Editing a minibinder against a Streptomyces thioesterase II family protein

The target is a thioesterase II family protein from Streptomyces, or possibly one domain of it.

Target sequence: MTRYLRRGGPRHDGRLRMFCFPYAGGGASAYAGWQRWLGTGIEVLPVQLPGREGRMTEPRFTDLPALVADLDRELGEELDHPHVLFGHSMGALIAFALAQHRRARGERLPLALLLGAHHGRGHV

Starting binder sequence: MVKVKVNISKEFLKEIDRVGKKLNKELKKIGVDDLLVVFPDEKKNDFREVVNYSPGKVYEDWEKVVEELLSKI

Structure prediction before any mutation:
């Protein structure tokens, strides 16, 4: 069991998996309630990063490629199942970089990337 | 054969669309104005299509569109 996921997931029940990456000011808890809100047709899997919340005692990564390589190593088996990657802001960067890392290695790609950005808050 | 609508994923594509629409509406409430959906090209082990739910536009140069979106972070 990887420390990138909370206990009890994934359920191995054939559902599409959605891995949700935290934004800079948050953690996996930002996605609390999403499973109920999005319904049972997709399994919501908030990702827990080193140096945040339940992993606060672990050093955080300072380098996106290193984080992505570790994510691929630790989540690879779960990513070999039908899935999507979701994130906004920093989470979008992580999701995109992970997909690119797997593409470069010829590994299974997500069925979709769901990438959000803050467009109207002082961004030109 | 359709793009990301391969036969074995039809039910999953329907879920992705449903979830994407719900996410788009909710994320706007916290200032996330754009949600892009990037779909795979299973024949090339790559991605080929980006949908921006906010304006409903479809883009074929997915890498450029995603990089431009992320450059605003």
């Amino acid at each position: 069991m990887t420390r990138y996921l909370r206990r009890g997931g994934p359920r191995h029940d054939g559902r599409l998996r959605m891995f949700c990456f935290p934004y800079a000011g948050g953690g996996a808890s930002a996605y609390a309630g999403w499973q109920r809100w999005l319904g049972t047709g997709i399994e919501v899997l908030p990702v827990q990063l080193p140096g945040r919340e339940g992993r606060m005692t672990e050093p955080r990564f300072t380098d996106l490629p290193a984080l992505v390589a570790d994510l691929d190593r630790e989540l690879g088996e779960e990513l070999d199942h039908p899935h999507v990657l979701f994130g906004h802001s920093m989470g979008a960067l992580i999701a995109f970089a992970l997909a690119q890392h797997r593409r470069a290695r010829g590994e299974r790609l997500p069925l979709a990337l769901l990438l959000g950005a803050h467009h109207g808050r002082g961004h030109v | 054969m359709v793009k990301v609508k391969v036969n074995i994923s039809k039910e999953f594509l329907k879920e992705i669309d449903r979830v994407g629409k719900k996410l788009n509406k909710e994320l706007k409430k916290i200032g996330v104005d754009d949600l892009l959906v990037v779909f795979p090209d299973e024949k090339k082990n790559d991605f080929r299509e980006v949908v921006n739910y906010s304006p409903g536009k479809v883009y074929e140069d997915w890498e450029k569109v995603v990089e431009e979106l992320l450059s605003k972070i």

Every complex of target and binder here is a model, and every binding outcome is a prediction drawn from it rather than a measurement.

1. We begin by changing binder Val32 to Ile and Glu63 to Lys. Val32 sits in a loop against target His88, Gly116 and Ala117, while Glu63, on the second helix, forms a salt bridge with target Arg103. The candidate is predicted to bind about as well as the starting design, which remains the parent, our best design so far. The larger isoleucine also reaches target His118, and the lysine finds no steady partner. The effects may be small, or they may cancel.

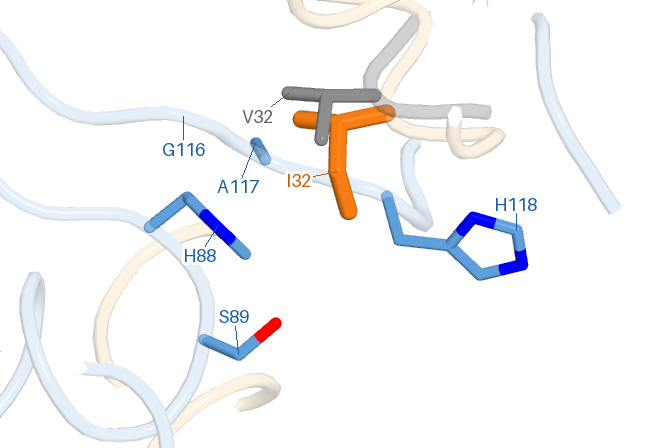
Binder Val32 to Ile, with the old side chain gray, the new one orange, and target residues including His88, Ala117 and His118 blue. Dashes in these pictures mark polar contacts in a single prediction; a bond that most other predictions lack is treated as absent in the text.

2. This candidate changes Phe12 to Tyr and Leu69 to Phe. On the binder's first helix, Phe12 touches target Leu16, Pro82 and Leu111; on the second, Leu69 touches target Ala117. The pair is favored by the calculation and carried forward. Tyr12 keeps its neighbors and adds a hydrogen bond to the backbone of target Gly14, while Phe69 spreads over target Leu115, Gly116, Ala117 and His119. The new bond or the broader ring could be responsible, but we cannot separate them.

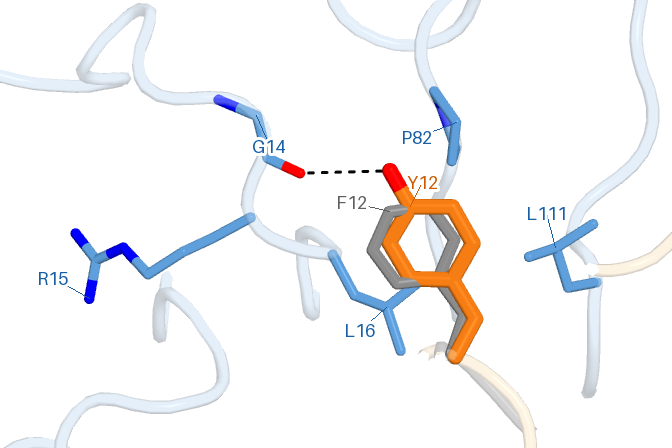
Binder Phe12 to Tyr, near target Gly14, Leu16, Pro82 and Leu111.

3. Now we take Ile16 to Glu and Lys72 to Thr. Ile16, on the first helix, nestles among target Leu16, Val84 and Ala112, and Lys72, on the second, leans on target His119. The candidate is predicted to bind far worse, so the parent stays. Glu16 loses target Leu16, and Thr72 makes no lasting contact. Burying a charge among hydrophobic side chains is the likely cost, although the threonine may contribute.

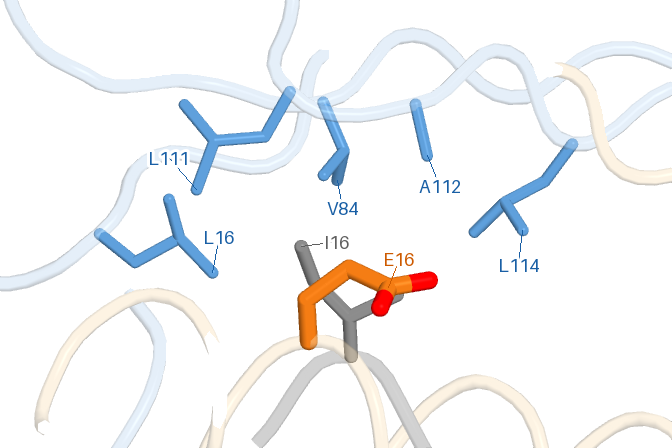
Binder Ile16 to Glu, among target Leu16, Val84 and Ala112.

4. The edit here is Pro40 to Ser, in the binder's first strand, where the proline rests against target Leu113. It is expected to enhance affinity greatly and joins the parent. The serine side chain hydrogen bonds to the backbone of target Pro110 and Leu111, and its own backbone pairs with that of Leu111. Proline has no amide hydrogen to donate, so replacing it probably extends the strand pairing between the proteins. Elsewhere, binder Asp46 gains a salt bridge to target Arg103, while Tyr12 loses its bond to target Gly14.

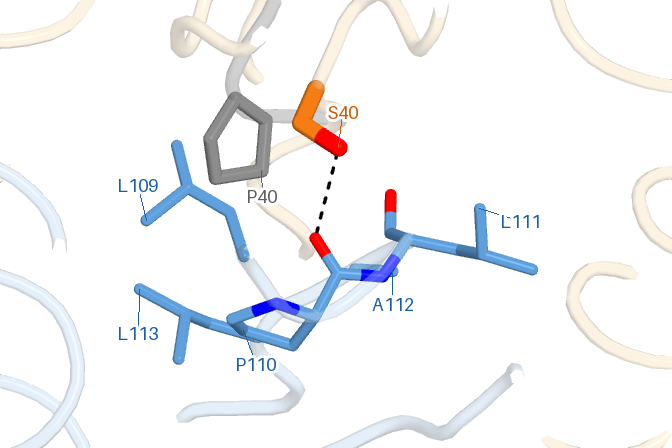
Binder Pro40 to Ser, alongside target Pro110, Leu111 and Leu113.

5. On the first helix, we change Val19 to Trp. The valine fits against target Met18, Leu38 and Ile42. This candidate is inferior by the score and is set aside. Tryptophan reaches target Leu16 but gives up Leu38, and binder Glu15, Ile16 and Lys22 also lose contacts. The bulky ring probably disturbs how the helix sits.

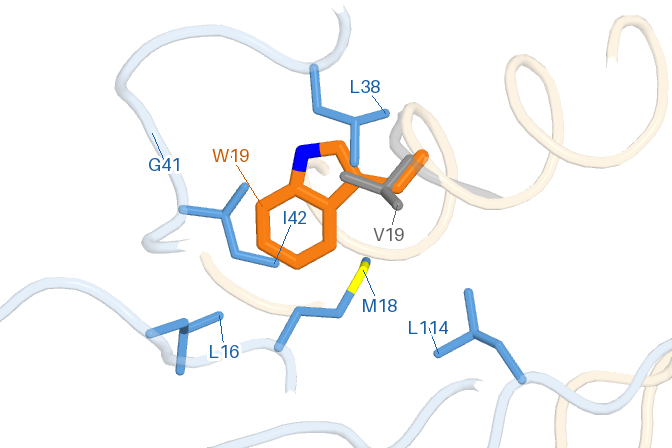
Binder Val19 to Trp, with target Leu16, Met18, Leu38 and Ile42.

6. Next is Asp46 to Glu, on the second strand, where the aspartate pairs with the charge of target Arg103. The edit is predicted to be tolerated, without benefit, and the parent stands. Glu46 merely grazes target Leu109, but binder Glu63 takes up a salt bridge with the arginine, which may compensate.

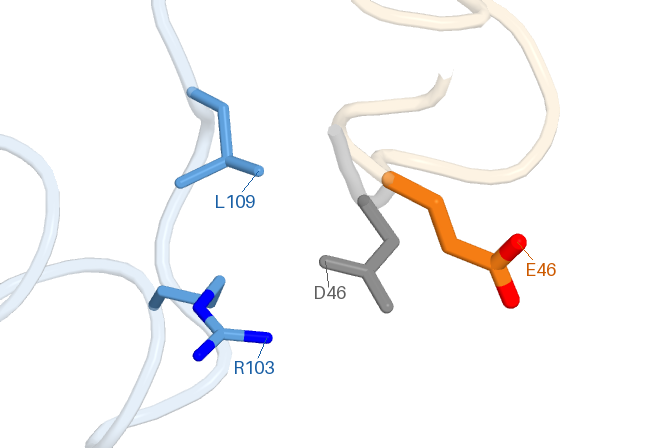
Binder Asp46 to Glu, beside target Arg103 and Leu109.

7. We change Lys22 to Met on the first helix. The lysine lies across target Trp37 and Leu38 and hydrogen bonds to the backbone of that tryptophan. Predicted binding is about the same, so we keep the parent. Methionine preserves the packing without the bond, suggesting that the nonpolar length of the side chain matters more than its charged tip.

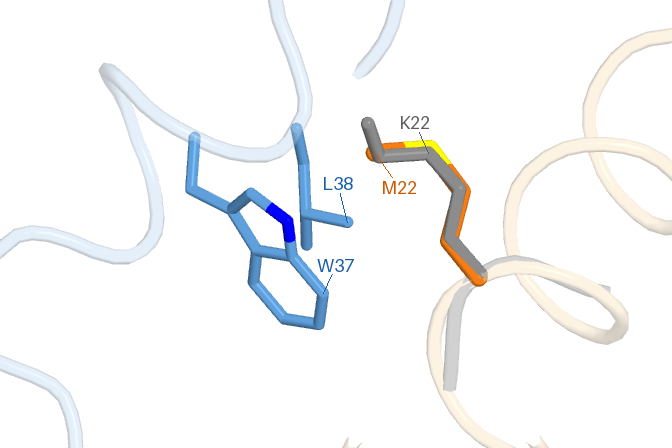
Binder Lys22 to Met, next to target Trp37 and Leu38.

8. This candidate takes Phe69 to Asp on the second helix, where the ring covers target Leu115, Gly116 and Ala117. It is strongly disfavored by the calculation and is dropped. Aspartate only brushes target Ala117, and binder Asp34 loses its backbone hydrogen bond to the same residue. A short, charged side chain presumably cannot shelter this stretch of the target as phenylalanine does, or as leucine partly does.

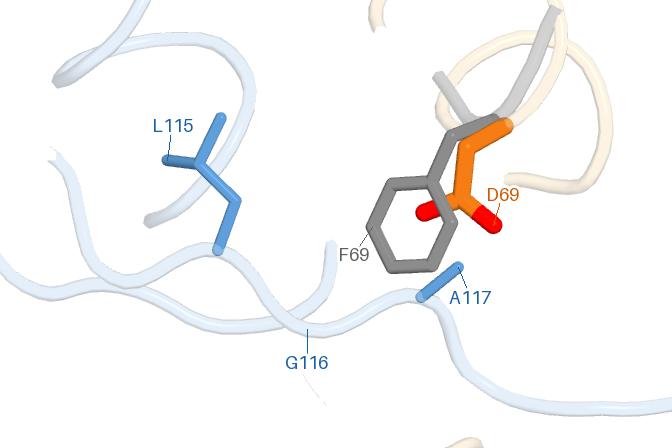
Binder Phe69 to Asp, with target Leu115, Gly116 and Ala117.

9. Here we combine Ser40 to Pro with Ile73 to Leu. Ser40 hydrogen bonds to the backbone of target Pro110 and Leu111, while Ile73, at the binder's end, touches target Ser89, Leu93 and Ala117. The combination is predicted to be highly damaging and is not kept. Leu73 retains the same neighbors, whereas Pro40 forfeits the hydrogen bonds and returns to target Leu113. Together with candidate 4, this points to the proline as the main cause.

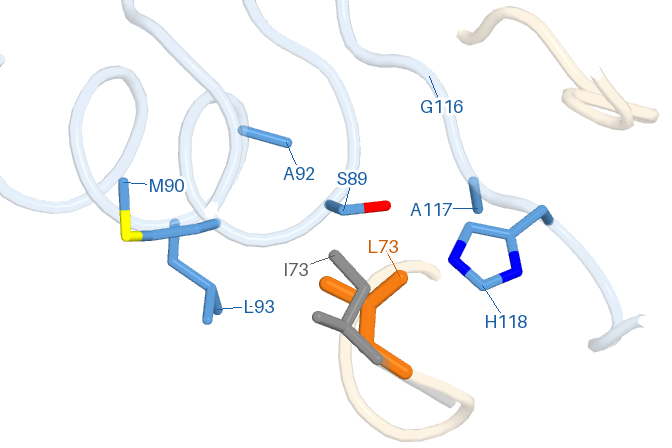
Binder Ile73 to Leu, near target Ser89, Leu93 and Ala117.

10. In the loop after the first strand, we change Glu42 to Ala. The glutamate lies against target Leu111. This edit is expected to reduce affinity, and the parent is retained. Alanine makes no steady contact, and binder Ile16 also loses touch with target Leu111. The methylene groups of glutamate may provide a cover that alanine is too short to supply.

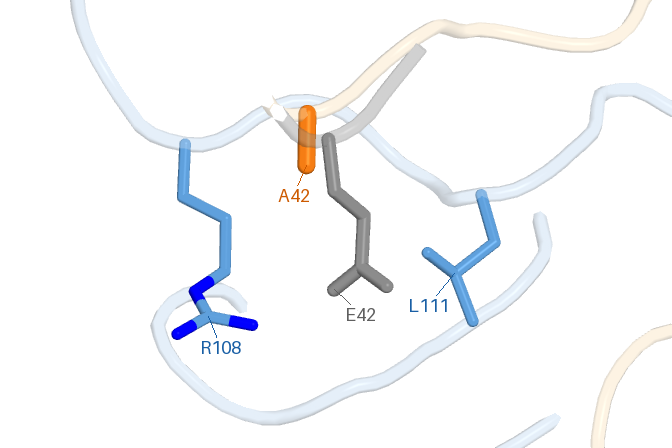
Binder Glu42 to Ala, beside target Arg108 and Leu111.

11. Now come Leu23 to His and Phe39 to Met. Leu23 points from the first helix into target Trp34, Trp37 and Phe86, and Phe39, on the first strand, touches target Ala112. By the score, the candidate is far inferior, and both edits are discarded. His23 has no steady hold on the aromatic cluster, and Met39 only skims target Leu111 and Ala112. Binder Ile30 picks up contacts with target Tyr23, Trp34 and Phe86, evidently without making up the loss. Polar histidine probably suits this cluster poorly, but either edit could be to blame.

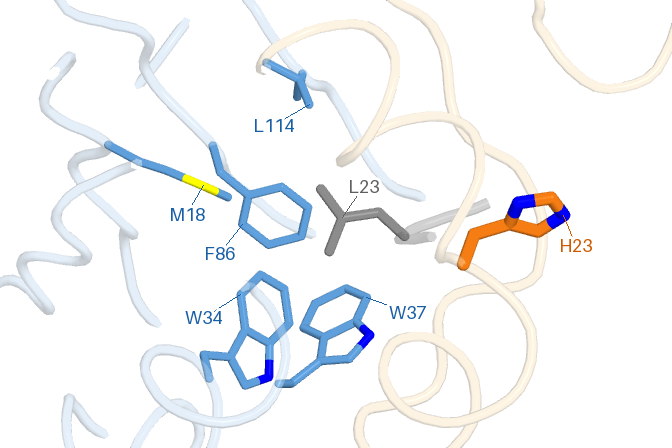
Binder Leu23 to His, with target Trp34, Trp37 and Phe86.

12. We take Phe47 to Tyr on the second strand, where the ring sits among target Ala99, Arg103, Leu109, Pro110 and Leu113. The candidate is predicted to bind worse, so phenylalanine stays. Tyrosine keeps only target Arg103 and Leu113, and binder Trp62 and Leu70 lose some packing too. This largely nonpolar pocket may offer neither room nor a partner for the hydroxyl.

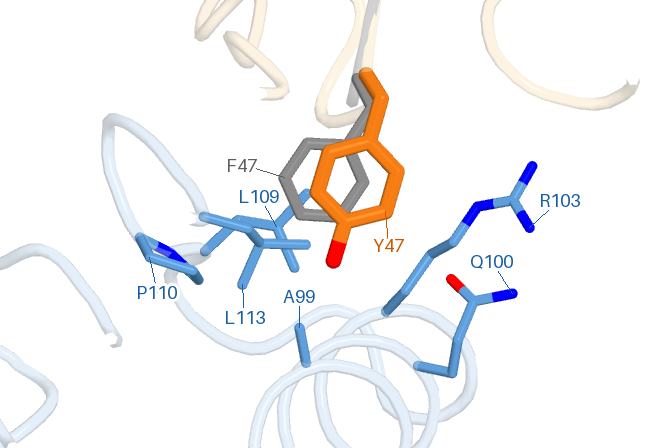
Binder Phe47 to Tyr, among target Ala99, Arg103, Leu109, Pro110 and Leu113.

13. The next edit is Asp34 to Phe, on the first strand. Asp34 pairs through its backbone with target Ala117, and both touches and hydrogen bonds to target His119. The calculation disfavors the change, and the parent stands. The backbone pairing survives, but the contacts with the histidine vanish, suggesting that a polar partner is worth more here than hydrophobic bulk.

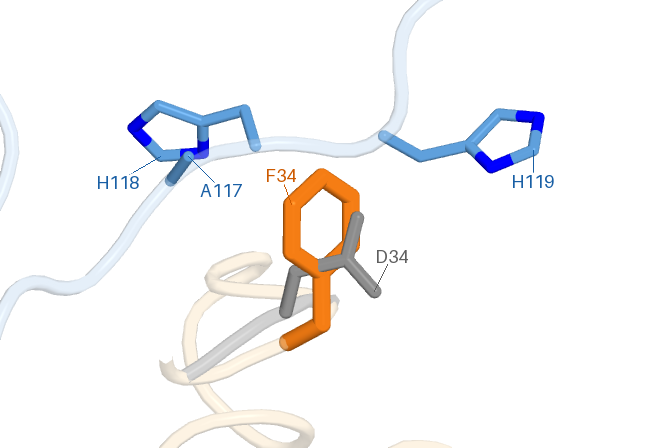
Binder Asp34 to Phe, alongside target Ala117, His118 and His119.

14. We change Pro55 to Thr, in a binder loop with no steady target contact. The edit is predicted to be advantageous and is carried forward. Threonine also stays clear of the target. Elsewhere, binder Glu63 gains a hydrogen bond to target Gln100, while binder Ile16 and Asn45 lose contacts with target Leu111 and Glu107, respectively. A more flexible loop might help the second helix settle, but the contacts do not explain the gain.

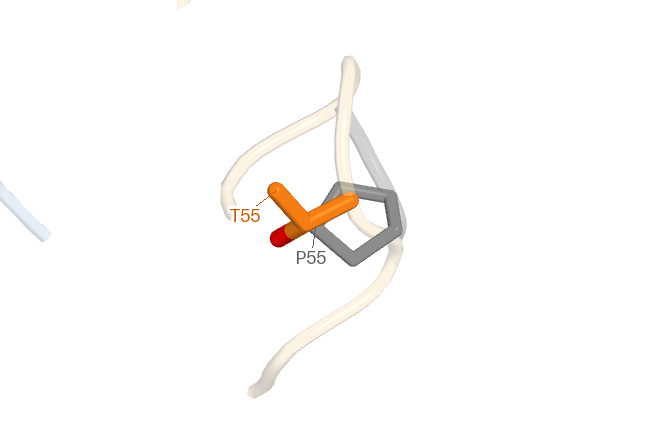
Binder Pro55 to Thr, with no target residue close enough to be drawn.

15. This candidate takes Glu63 to Lys on its own. In the present parent, the glutamate hydrogen bonds to target Gln100. Affinity is expected to stay about level, and the edit is not adopted. Lysine makes only glancing contact with that glutamine. As candidate 1 also suggests, the charge at this position seems to matter little.

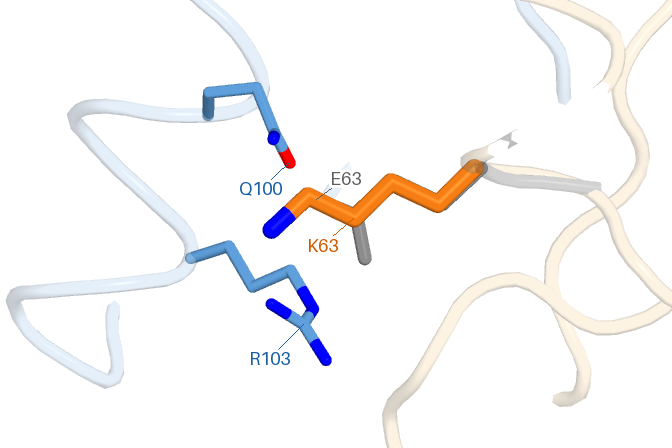
Binder Glu63 to Lys, near target Gln100 and Arg103.

16. On the first helix, we change Glu26 to Tyr, where the glutamate rests on target Trp37. The calculation has no clear preference, so the parent remains. Tyrosine additionally reaches target Trp34, but binder Asp33 loses its backbone bond to target Ala117, and Leu70 parts from target Ala92. These losses may offset the extra aromatic contact.

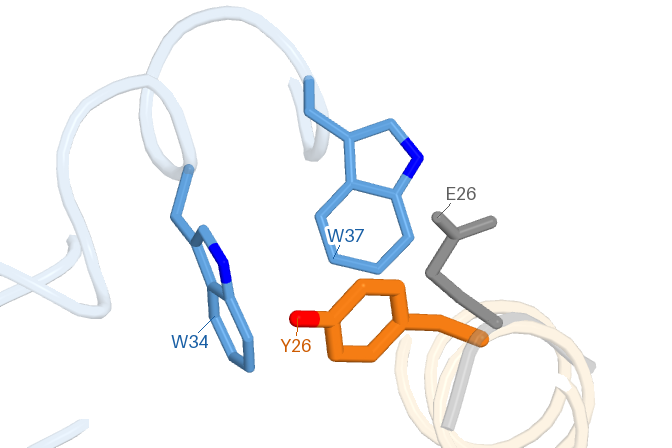
Binder Glu26 to Tyr, beside target Trp34 and Trp37.

17. We take Val65 to Ile on the second helix, where the valine has no lasting contact with the target. The edit is predicted to be neutral, and the parent is kept. Isoleucine does not engage the target either, which probably explains why its added carbon makes little difference.

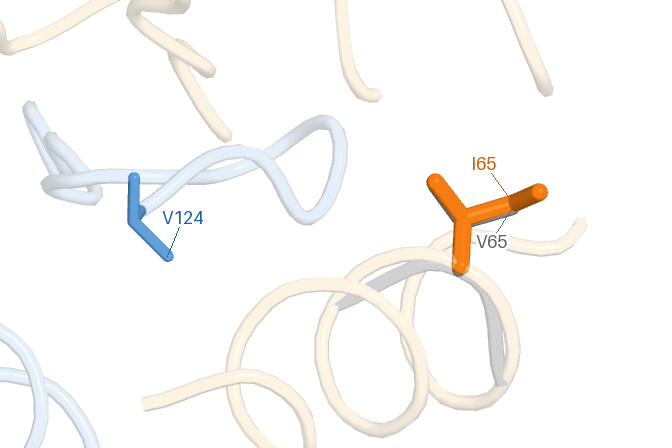
Binder Val65 to Ile, with target Val124.

The best design overall is candidate 14, which is predicted to bind far better than the starting binder, with a confidently modeled interface. It carries Phe12 to Tyr, Pro40 to Ser, Pro55 to Thr and Leu69 to Phe.

Final binder sequence: MVKVKVNISKEYLKEIDRVGKKLNKELKKIGVDDLLVVFSDEKKNDFREVVNYSTGKVYEDWEKVVEEFLSKI

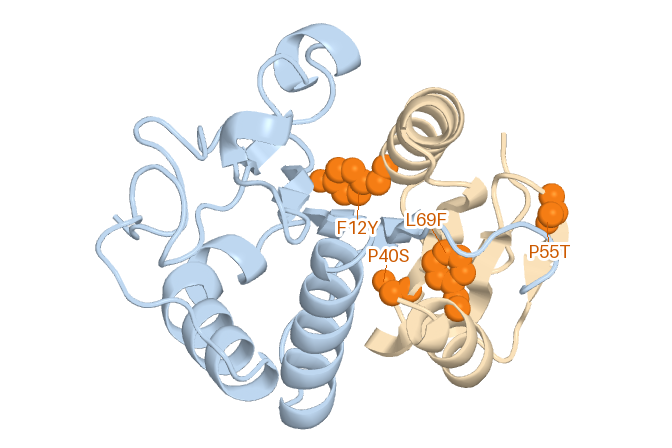
The whole final complex, with the target pale blue, the binder pale orange and the side chains that differ from the start as orange spheres.

So what does this target want? The predictions favor a binder strand, from Asp33 to Ser40, that pairs with the target backbone from Ala117 back to Leu111. The clearest gain is at binder position 40, where serine offers hydrogen bonds through both backbone and side chain. Near the strand's other end, aspartate is preferred to phenylalanine at 34.

Around that strand, the predictions favor nonpolar side chains of the proper size. On the binder's first helix, that means valine at 19 and, judging from paired edits, isoleucine at 16 and leucine at 23. They also favor phenylalanine at 47 and 69, and a side chain at 42 long enough to reach target Leu111. Binder Thr55 helps for unclear reasons, and the separate value of Tyr12 is unknown. Binder positions 22, 26, 46, 63 and 65 accept the substitutions tried without benefit.

What the predictions advise against in the binder is proline at 40, a short acid at 69, excess bulk at 19, a hydroxyl on the ring at 47, and probably charged or polar side chains at 16 and 23, where the target presents hydrophobic surfaces.